# Mutating a minibinder against a bacterial acetyltransferase

The target is bacterial [ribosomal protein bS18]-alanine N-acetyltransferase, which acetylates the N-terminus of ribosomal protein bS18. Its site spans strands bearing both hydrophobic and charged side chains, loops rich in aromatic residues, and a few polar helix positions.

Target sequence: MNAVLKPETSLRPMQAADLDAVSRIEPTIYPYPWTRGNFKDSLNAGHRCWVYERDGEVIGYAVMMMVLDEAHLLNISIAAPWQGKGYGRSLLAHMMDVGRQHGALHMFLEVRPSNQAALKLYESMGFNEMAIRRGYYPAPNGREDAVLMGAAL

The binder has 72 residues and meets the site with two helices and a C-terminal tail.

Starting sequence: MKKEEVKKILRAFREIYFLIVALFFKLMEEFEKLGKEGEHRRALEEFPEAYDKIFFKVIKEFGLNESEFQPQ

Structure prediction before any mutation:
Amino acid sequence: MNAVLKPETSLRPMQAADLDAVSRIEPTIYPYPWTRGNFKDSLNAGHRCWVYERDGEVIGYAVMMMVLDEAHLLNISIAAPWQGKGYGRSLLAHMMDVGRQHGALHMFLEVRPSNQAALKLYESMGFNEMAIRRGYYPAPNGREDAVLMGAAL
Amino acid sequence: MKKEEVKKILRAFREIYFLIVALFFKLMEEFEKLGKEGEHRRALEEFPEAYDKIFFKVIKEFGLNESEFQPQ
């Protein structure tokens, strides 16, 4: 085993102090981003909001709403410099575990079909396409459908 | 009605939307047992369309940012 310094990583509940970091990252990932108010409202509503830290820096976050015994993943994001390194898979696995711990039997999400990286991740984690919301998302010269996906937890 | 009040109402209705979707999925097995899955599936497909039509109408009427109410 090489003597390589490993980054200190952790997953922890999001706090109000994280809103600046999360709001700074969000528009760098999405052309139609959530606002700071979105994240604040999710915290106040009691949604399951988590941040992914690396060496004291927020590099990702997720927001999940619990409804009955189902979980709805509303946002899952990794900051661009850290994408493609397995952090997204780890964060999703964590959120699925949080859902199970709170009694969720399934997790649902919406995703753009143009987001092939996310689709491949979700499929690899046991998500299947269930329905289409036609023209749900904004896009540069029109609309894009949303794919509703679900997984058993 | 003020913009901020409408935003709060839309967020509450988003939670109701997800509750209705969850209920539709839980009822699917019961409708299959009764031989009525086709009717239930059609309603599940039509409910999001009806909801989205009203949602976008409210977004437009009050000059709201739709992305604040949509999953990423």
């Amino acid at each position: 085993m090489n003597a390589v310094l490993k980054p200190e990583t952790s997953l922890r509940p999001m706090q109000a102090a994280d809103l600046d970091a999360v709001s700074r990252i969000e528009p760098t990932i999405y052309p139609y981003p959530w606002t700071r108010g979105n994240f604040k409202d999710s915290l106040n509503a009691g949604h399951r909001c988590w941040v992914y830290e690396r060496d004291g820096e927020v590099i990702g976050y997720a927001v999940m709403m619990m409804v009955l015994d189902e979980a709805h993943l509303l946002n899952i994001s990794i900051a661009a410099p850290w994408q493609g390194k397995g952090y997204g898979r780890s964060l999703l696995a964590h959120m699925m575990d949080v859902g199970r711990q709170h009694g969720a039997l399934h997790m649902f999400l919406e995703v753009r079909p143009s987001n092939q990286a996310a689709l491949k991740l979700y499929e690899s984690m046991g998500f299947n396409e269930m329905a289409i919301r036609r023209g749900y998302y904004p896009a540069p010269n029109g609309r894009e459908d949303a794919v509703l996906m679900g997984a058993a937890l | 009605m003020k913009k901020e009040e409408v935003k709060k109402i839309l967020r509450a209705f988003r939670e109701i939307y997800f509750l209705i979707v969850a209920l539709f999925f839980k009822l699917m097995e019961e409708f299959e047992k009764l031989g009525k899955e086709g009717e239930h599936r059609r309603a599940l497909e039509e409910f999001p369309e009806a909801y989205d039509k009203i949602f976008f109408k409210v977004i437009k009427e009050f000059g709201l940012n739709e992305s604040e109410f949509q999953p990423q």

All structures and binding effects described here are predictions, and none comes from a measurement. Each step mutates the template, meaning the best design so far, and mutated positions always belong to the binder.

## Helix 1 and the tail

Step 1 puts asparagine in place of Leu19, alanine in place of Glu68 and histidine in place of Gln70: probably a worse binder. On helix 1, Leu19 lies against the target's Val67 and Leu68, whereas polar asparagine keeps only Val67. In the tail, Ala68 gives up packing against target Thr35 and a backbone hydrogen bond to Asn38. His70 retains glutamine's hydrogen bonds to target Trp34 and Tyr136 and also reaches Tyr137. The binder's Glu15 loses its hydrogen bond to target His47. Poorer hydrophobic cover may contribute, but no mutation is isolated.

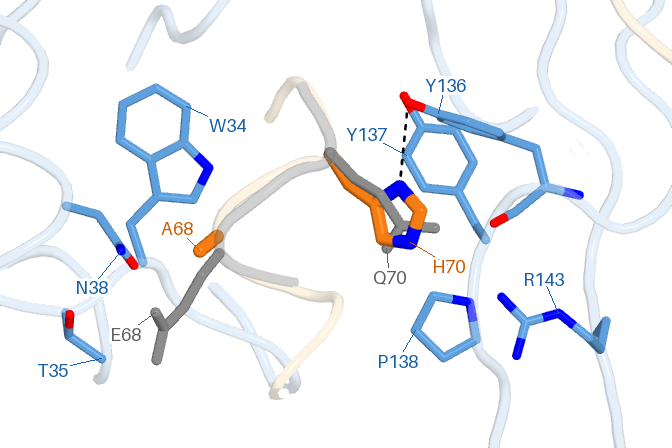
Histidine in place of Gln70 and alanine in place of Glu68, with old side chains gray, new ones orange, and target residues including Trp34, Asn38 and Tyr136 blue. Only one of the repeated predictions is pictured each time, with dashes for its possible hydrogen bonds; only those that persist from model to model count as bonds in the text.

In step 2, leucine in place of Phe25 renders the binder neither more nor less potent in predicted binding. The helix 1 ring spans the target's Phe108, Met130 and Leu148, while leucine reaches only Phe108. A smaller hydrophobic group apparently suffices, though the template keeps phenylalanine.

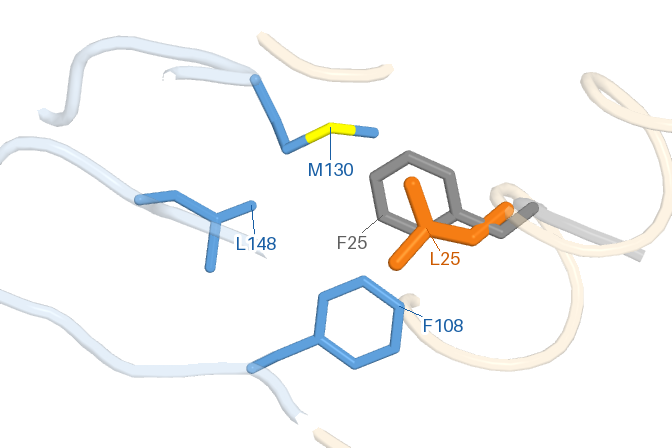
Leucine in place of Phe25, with target Phe108, Met130 and Leu148.

Introducing phenylalanine in place of Glu66 in step 3 decreases the computed affinity. This tail glutamate rests on the target's Pro138 and forms a salt bridge with its Arg143. Phenylalanine only grazes that arginine. Losing the charge pair probably outweighs the contacts gained elsewhere, by binder Phe25 with target His106 and binder Ser67 with target Pro33.

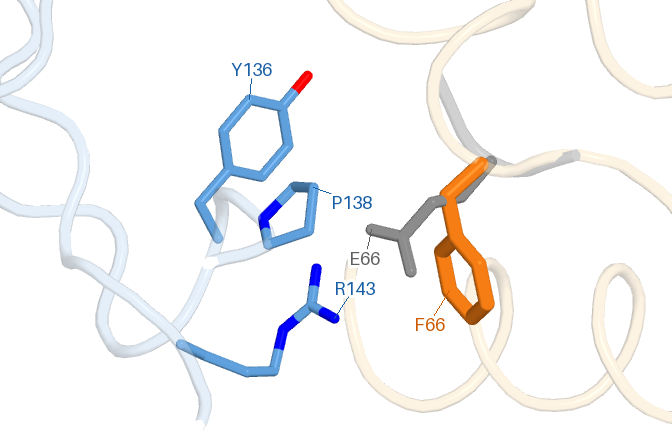
Phenylalanine in place of Glu66, with target Tyr136, Pro138 and Arg143.

Assuming the binder acquires serine in place of Ala22 and threonine in place of Glu68, as in step 4, the complex is predicted to be about as stable as before. Ser22 stays against the target's Glu70 and adds a hydrogen bond to its His72. Thr68 keeps the backbone bond to target Asn38 but leaves Thr35, and binder Glu15 again loses its bond to target His47. Gains and losses may cancel, and neither mutation is kept.

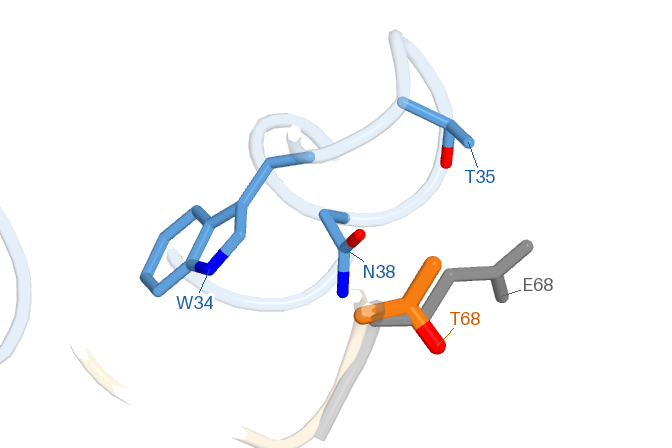
Threonine in place of Glu68, with target Trp34, Thr35 and Asn38.

Step 5 combines histidine in place of Arg11, lysine in place of Glu66 and alanine in place of Gln70, and binding is expected to fall far below that of the template. The variant cannot be placed reliably on the target, so only the old contacts offer clues. Arg11 and Glu66 form salt bridges with target Asp41 and Arg143 respectively, and Gln70 bonds to the backbone of target Tyr136. A mostly neutral ring, a reversed charge and a truncated side chain could undo these together. The starting design remains the template.

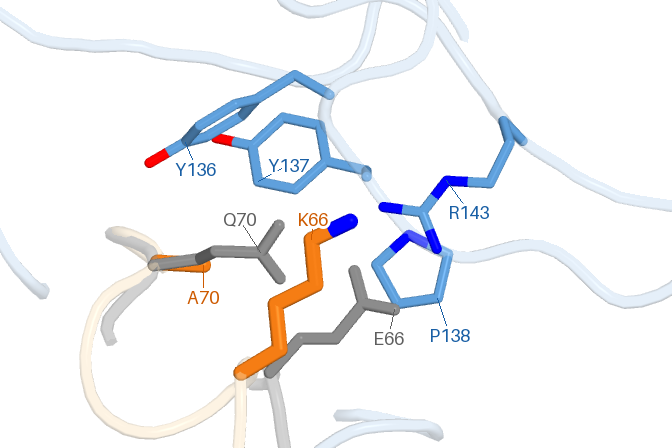
Alanine in place of Gln70 and lysine in place of Glu66, with target Tyr136, Pro138 and Arg143.

Step 6 brings tyrosine in place of Phe18 and aspartate in place of Glu49: probably a better binder. Either ring at position 18 sits against the target's strand residues Met65, His72 and Leu74. Neither acid at position 49, on helix 2, makes a lasting contact with the target. The contacts do not explain the gain, and neither mutation can be credited alone. Both enter the template.

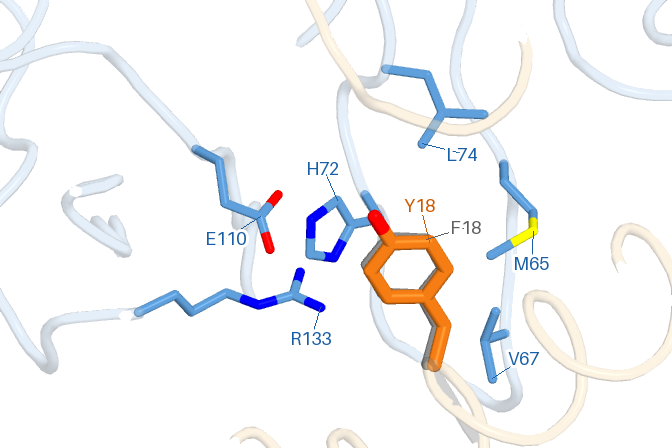
Tyrosine in place of Phe18, with target Met65, His72, Leu74 and Glu110.

In step 7, glycine in place of Pro71 is predicted to render the binder less potent at binding the target. Proline nestles against target Leu74 and Tyr136, with a backbone hydrogen bond to Tyr137. Glycine merely brushes these residues, and binder Asp52 also slips off target Tyr136. With no side chain, glycine probably leaves this space unfilled and loosens the tail. The template is unchanged.

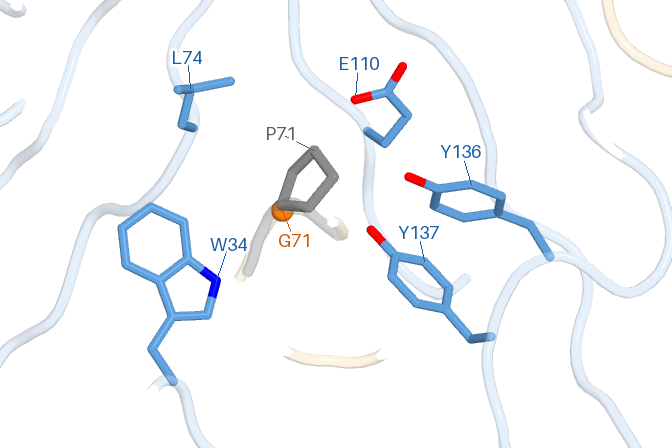
Glycine in place of Pro71, with target Leu74, Tyr136 and Tyr137.

## The helices beside target His106 and Ala131

Introducing aspartate in place of Glu29 and arginine in place of Glu45 in step 8 leaves the modelled affinity essentially unchanged. The shorter acid on helix 1 loses a hydrogen bond to target His106. On helix 2, Glu45 only skims target Ala131, and arginine finds no steady partner. Neither contact seems to matter much in this template, which keeps both glutamates.

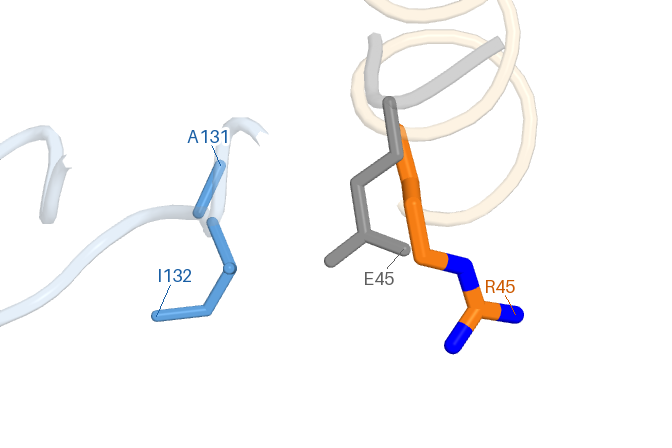
Arginine in place of Glu45, with target Ala131 and Ile132.

If the binder acquires arginine in place of Met28, as in step 9, the complex is predicted to be more stable. This helix 1 position only trades a glancing contact with target Met130 for one with His106. The larger changes appear on helix 2: binder Arg41 gains a salt bridge to target Glu129, while binder Glu45 settles on target Ala131 and bonds to the backbone of Ile132. The benefit therefore looks indirect, perhaps through the seating of helix 2. Arg28 joins the template.

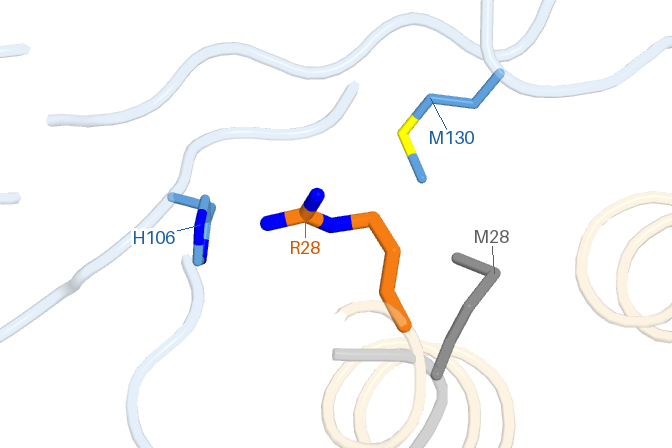
Arginine in place of Met28, with target His106 and Met130.

## Helix 2 and the tail

Once step 10 puts lysine in place of both Arg41 and Gln70, binding is expected to decrease relative to the template. Lys41 keeps the positive charge but loses the salt bridge to target Glu129, possibly for lack of arginine's reach. Lys70 preserves the hydrogen bonds to target Trp34 and Tyr136, yet brings a like charge near the target's Arg143. Binder Glu45 also loses its bond to target Ile132, and binder Phe56 leaves target Tyr136. Either mutation could be responsible, and both are dropped.

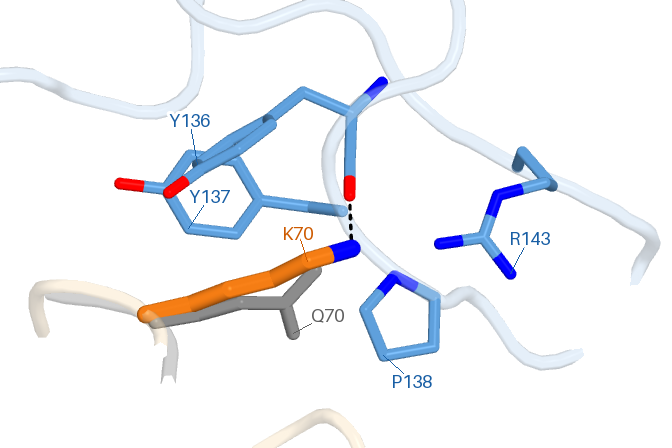
Lysine in place of Gln70, with target Tyr136, Tyr137 and Arg143.

Step 11 has leucine in place of Glu45, phenylalanine in place of Ser67 and isoleucine in place of Gln70: probably a much worse binder. Phe67 keeps serine's contact with target Tyr32 and adds Pro138. Leu45 and Ile70 still touch target Ile132 and Tyr136 respectively, but their hydrocarbon side chains cannot hydrogen-bond to the backbone there. The salt bridge from binder Arg41 disappears too, as does packing of binder Phe56 and Glu66 against target Arg143 and Pro138. Lost polar anchoring is a plausible cause, and the template stands.

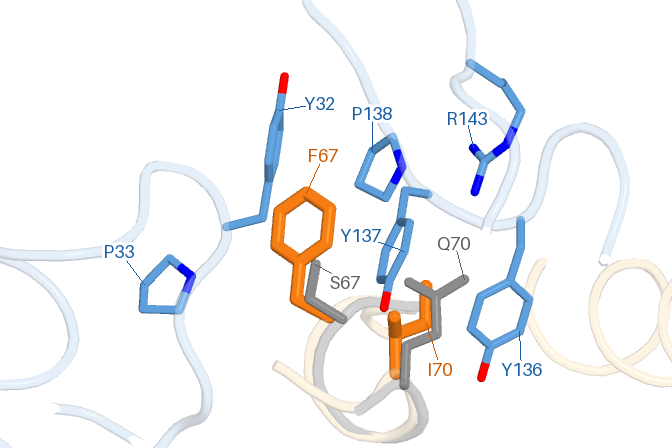
Isoleucine in place of Gln70 and phenylalanine in place of Ser67, with target Tyr32, Tyr136, Tyr137 and Pro138.

In step 12, leucine in place of Gln72 leaves the binder about as potent as before in modelled binding. The terminal glutamine lies among the target's Tyr30, Trp34 and Asn75, hydrogen-bonding to its Glu26 and the backbone of Tyr32. Leucine forfeits those bonds but fits against target Tyr30, Pro33 and Trp34, and extends the backbone pairing from target Leu74 to include Ile76. This may offset the losses, which include binder Glu45's hold on target Ala131 and Ile132. Glutamine stays.

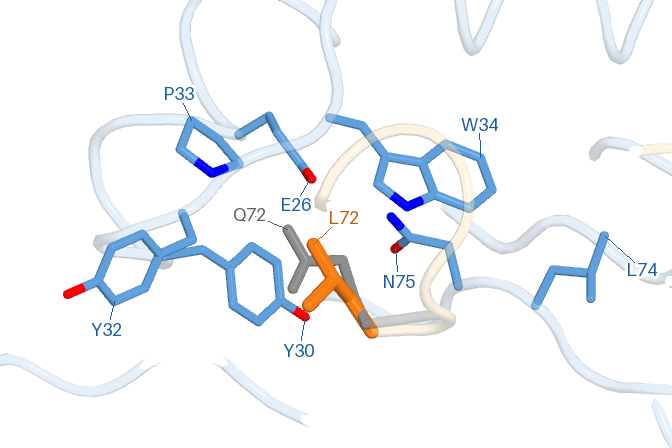
Leucine in place of Gln72, with target Glu26, Tyr30, Trp34 and Leu74.

Introducing methionine in place of Leu44 in step 13 makes no clear difference to the computed affinity. Both side chains lightly touch target Met130 and Ala131, and methionine also brushes Leu148. Binder Arg41 loses its salt bridge and binder Glu45 its hydrogen bond, which suggests that these links are not indispensable. The template keeps leucine.

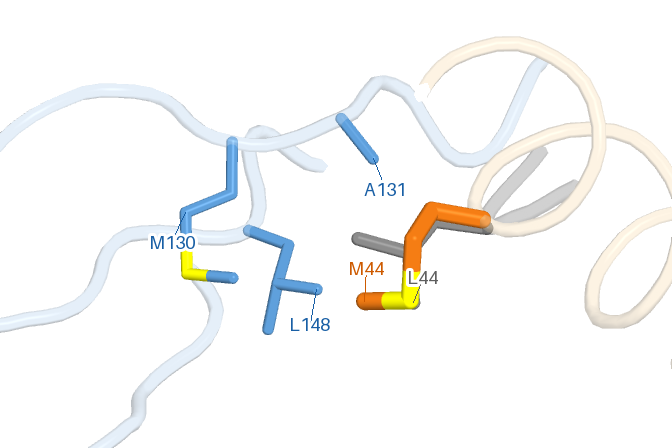
Methionine in place of Leu44, with target Met130, Ala131 and Leu148.

Assuming the binder takes leucine in place of Pro48, lysine in place of Ser67 and serine in place of Pro71, as in step 14, the complex is expected to be more stable. Leu48 keeps proline's contact with target Arg133, adds Leu148 and probably suits a helix better. Position 67 trades packing against target Tyr32 for a backbone hydrogen bond to Asn38. Ser71 stays against target Leu74, shifts its backbone bond from Tyr137 to Tyr136, and gains a hydrogen bond to Glu110. Unlike glycine, it offers a side chain for both packing and polar pairing.

Elsewhere, binder Val21 gains contact with target Phe108 and Leu148, while binder Leu23 leaves target Leu68. The three mutations cannot be weighed separately, and all pass into the template.

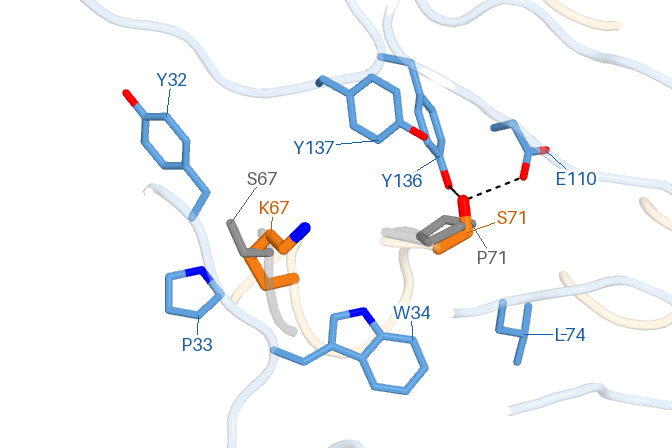
Serine in place of Pro71 and lysine in place of Ser67, with target Tyr32, Leu74, Glu110 and Tyr136.

Step 15 sets tyrosine in place of Phe62: probably a neutral change for predicted binding. Neither ring at this helix 2 position holds a steady contact with the target, so the added hydroxyl presumably has nothing to engage. It is not carried forward.

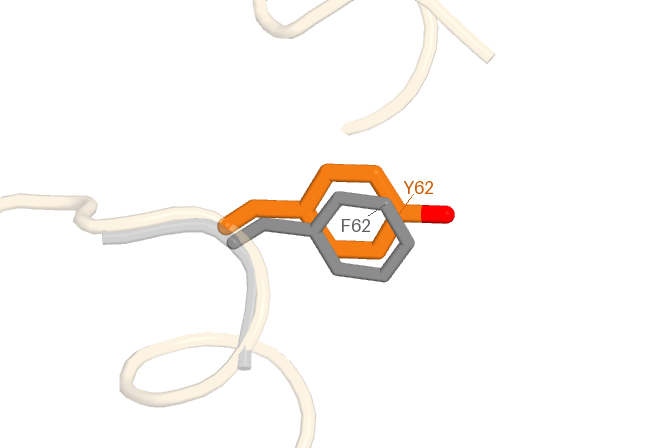
Tyrosine in place of Phe62, with no target residue near enough to draw.

With aspartate in place of Glu68 in step 16, binding is expected to stay level with the template. In this template, Glu68 lies near the like-charged target Asp41. Aspartate instead hydrogen-bonds to target Asn38, but binder Glu15 comes off target Met65, and binder Phe56 off target Tyr136 and Arg143. These effects may balance, and glutamate remains.

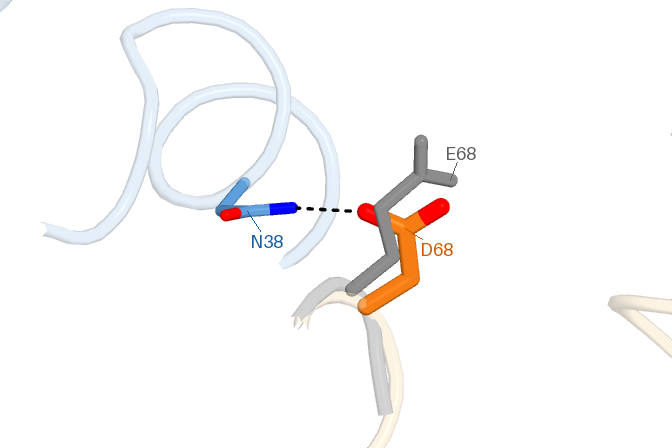
Aspartate in place of Glu68, with target Asn38.

## The whole interface

The best design is the template from step 14, carrying Tyr18, Arg28, Leu48, Asp49, Lys67 and Ser71. It is predicted to bind far better than the starting design, and its interface is modelled with confidence.

Final sequence: MKKEEVKKILRAFREIYYLIVALFFKLREEFEKLGKEGEHRRALEEFLDAYDKIFFKVIKEFGLNEKEFQSQ

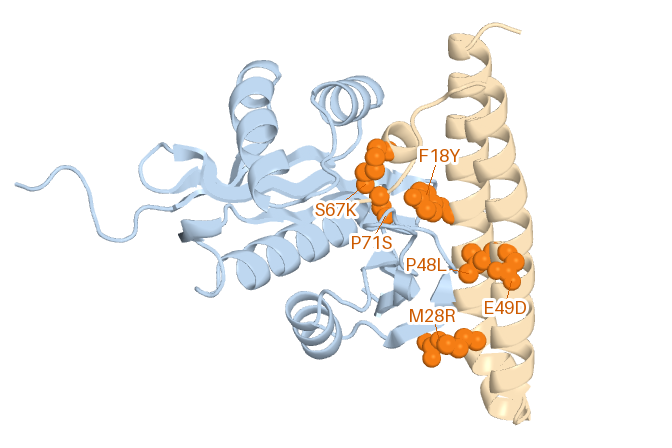
The final complex, with the target pale blue, the binder pale orange, and side chains that differ from the start as orange spheres.

The predictions favor a hydrophobic helix 1 face laid across the target's strands. Binder position 18 presents an aromatic ring to target Met65, His72 and Leu74, while binder Leu19 covers target Val67 and Leu68. Binder positions 21 and 25 meet the patch around target Phe108, with either phenylalanine or leucine serving at 25. Arginine is favored at 28, apparently indirectly, and leucine at 48 belongs to a favorable combination.

Complementary charges surround this face. Binder Arg11, Lys26 and Arg41 meet target acids, while binder Asp52 and Glu66 pair with target Arg133 and Arg143. Of these, only the acid at 66 is supported by a mutation made alone.

In the binder's tail, the predictions favor glutamine at 70, although every replacement comes with other mutations, and a small side chain such as serine at 71 that can reach target Glu110. Position 72 accepts glutamine or leucine, both of which keep the backbone paired with target Leu74. The changes to avoid are glycine at 71, removing the acid at 66 and, less certainly, placing positive charge beside target Arg143 or exchanging several polar interface residues for hydrophobic ones at once.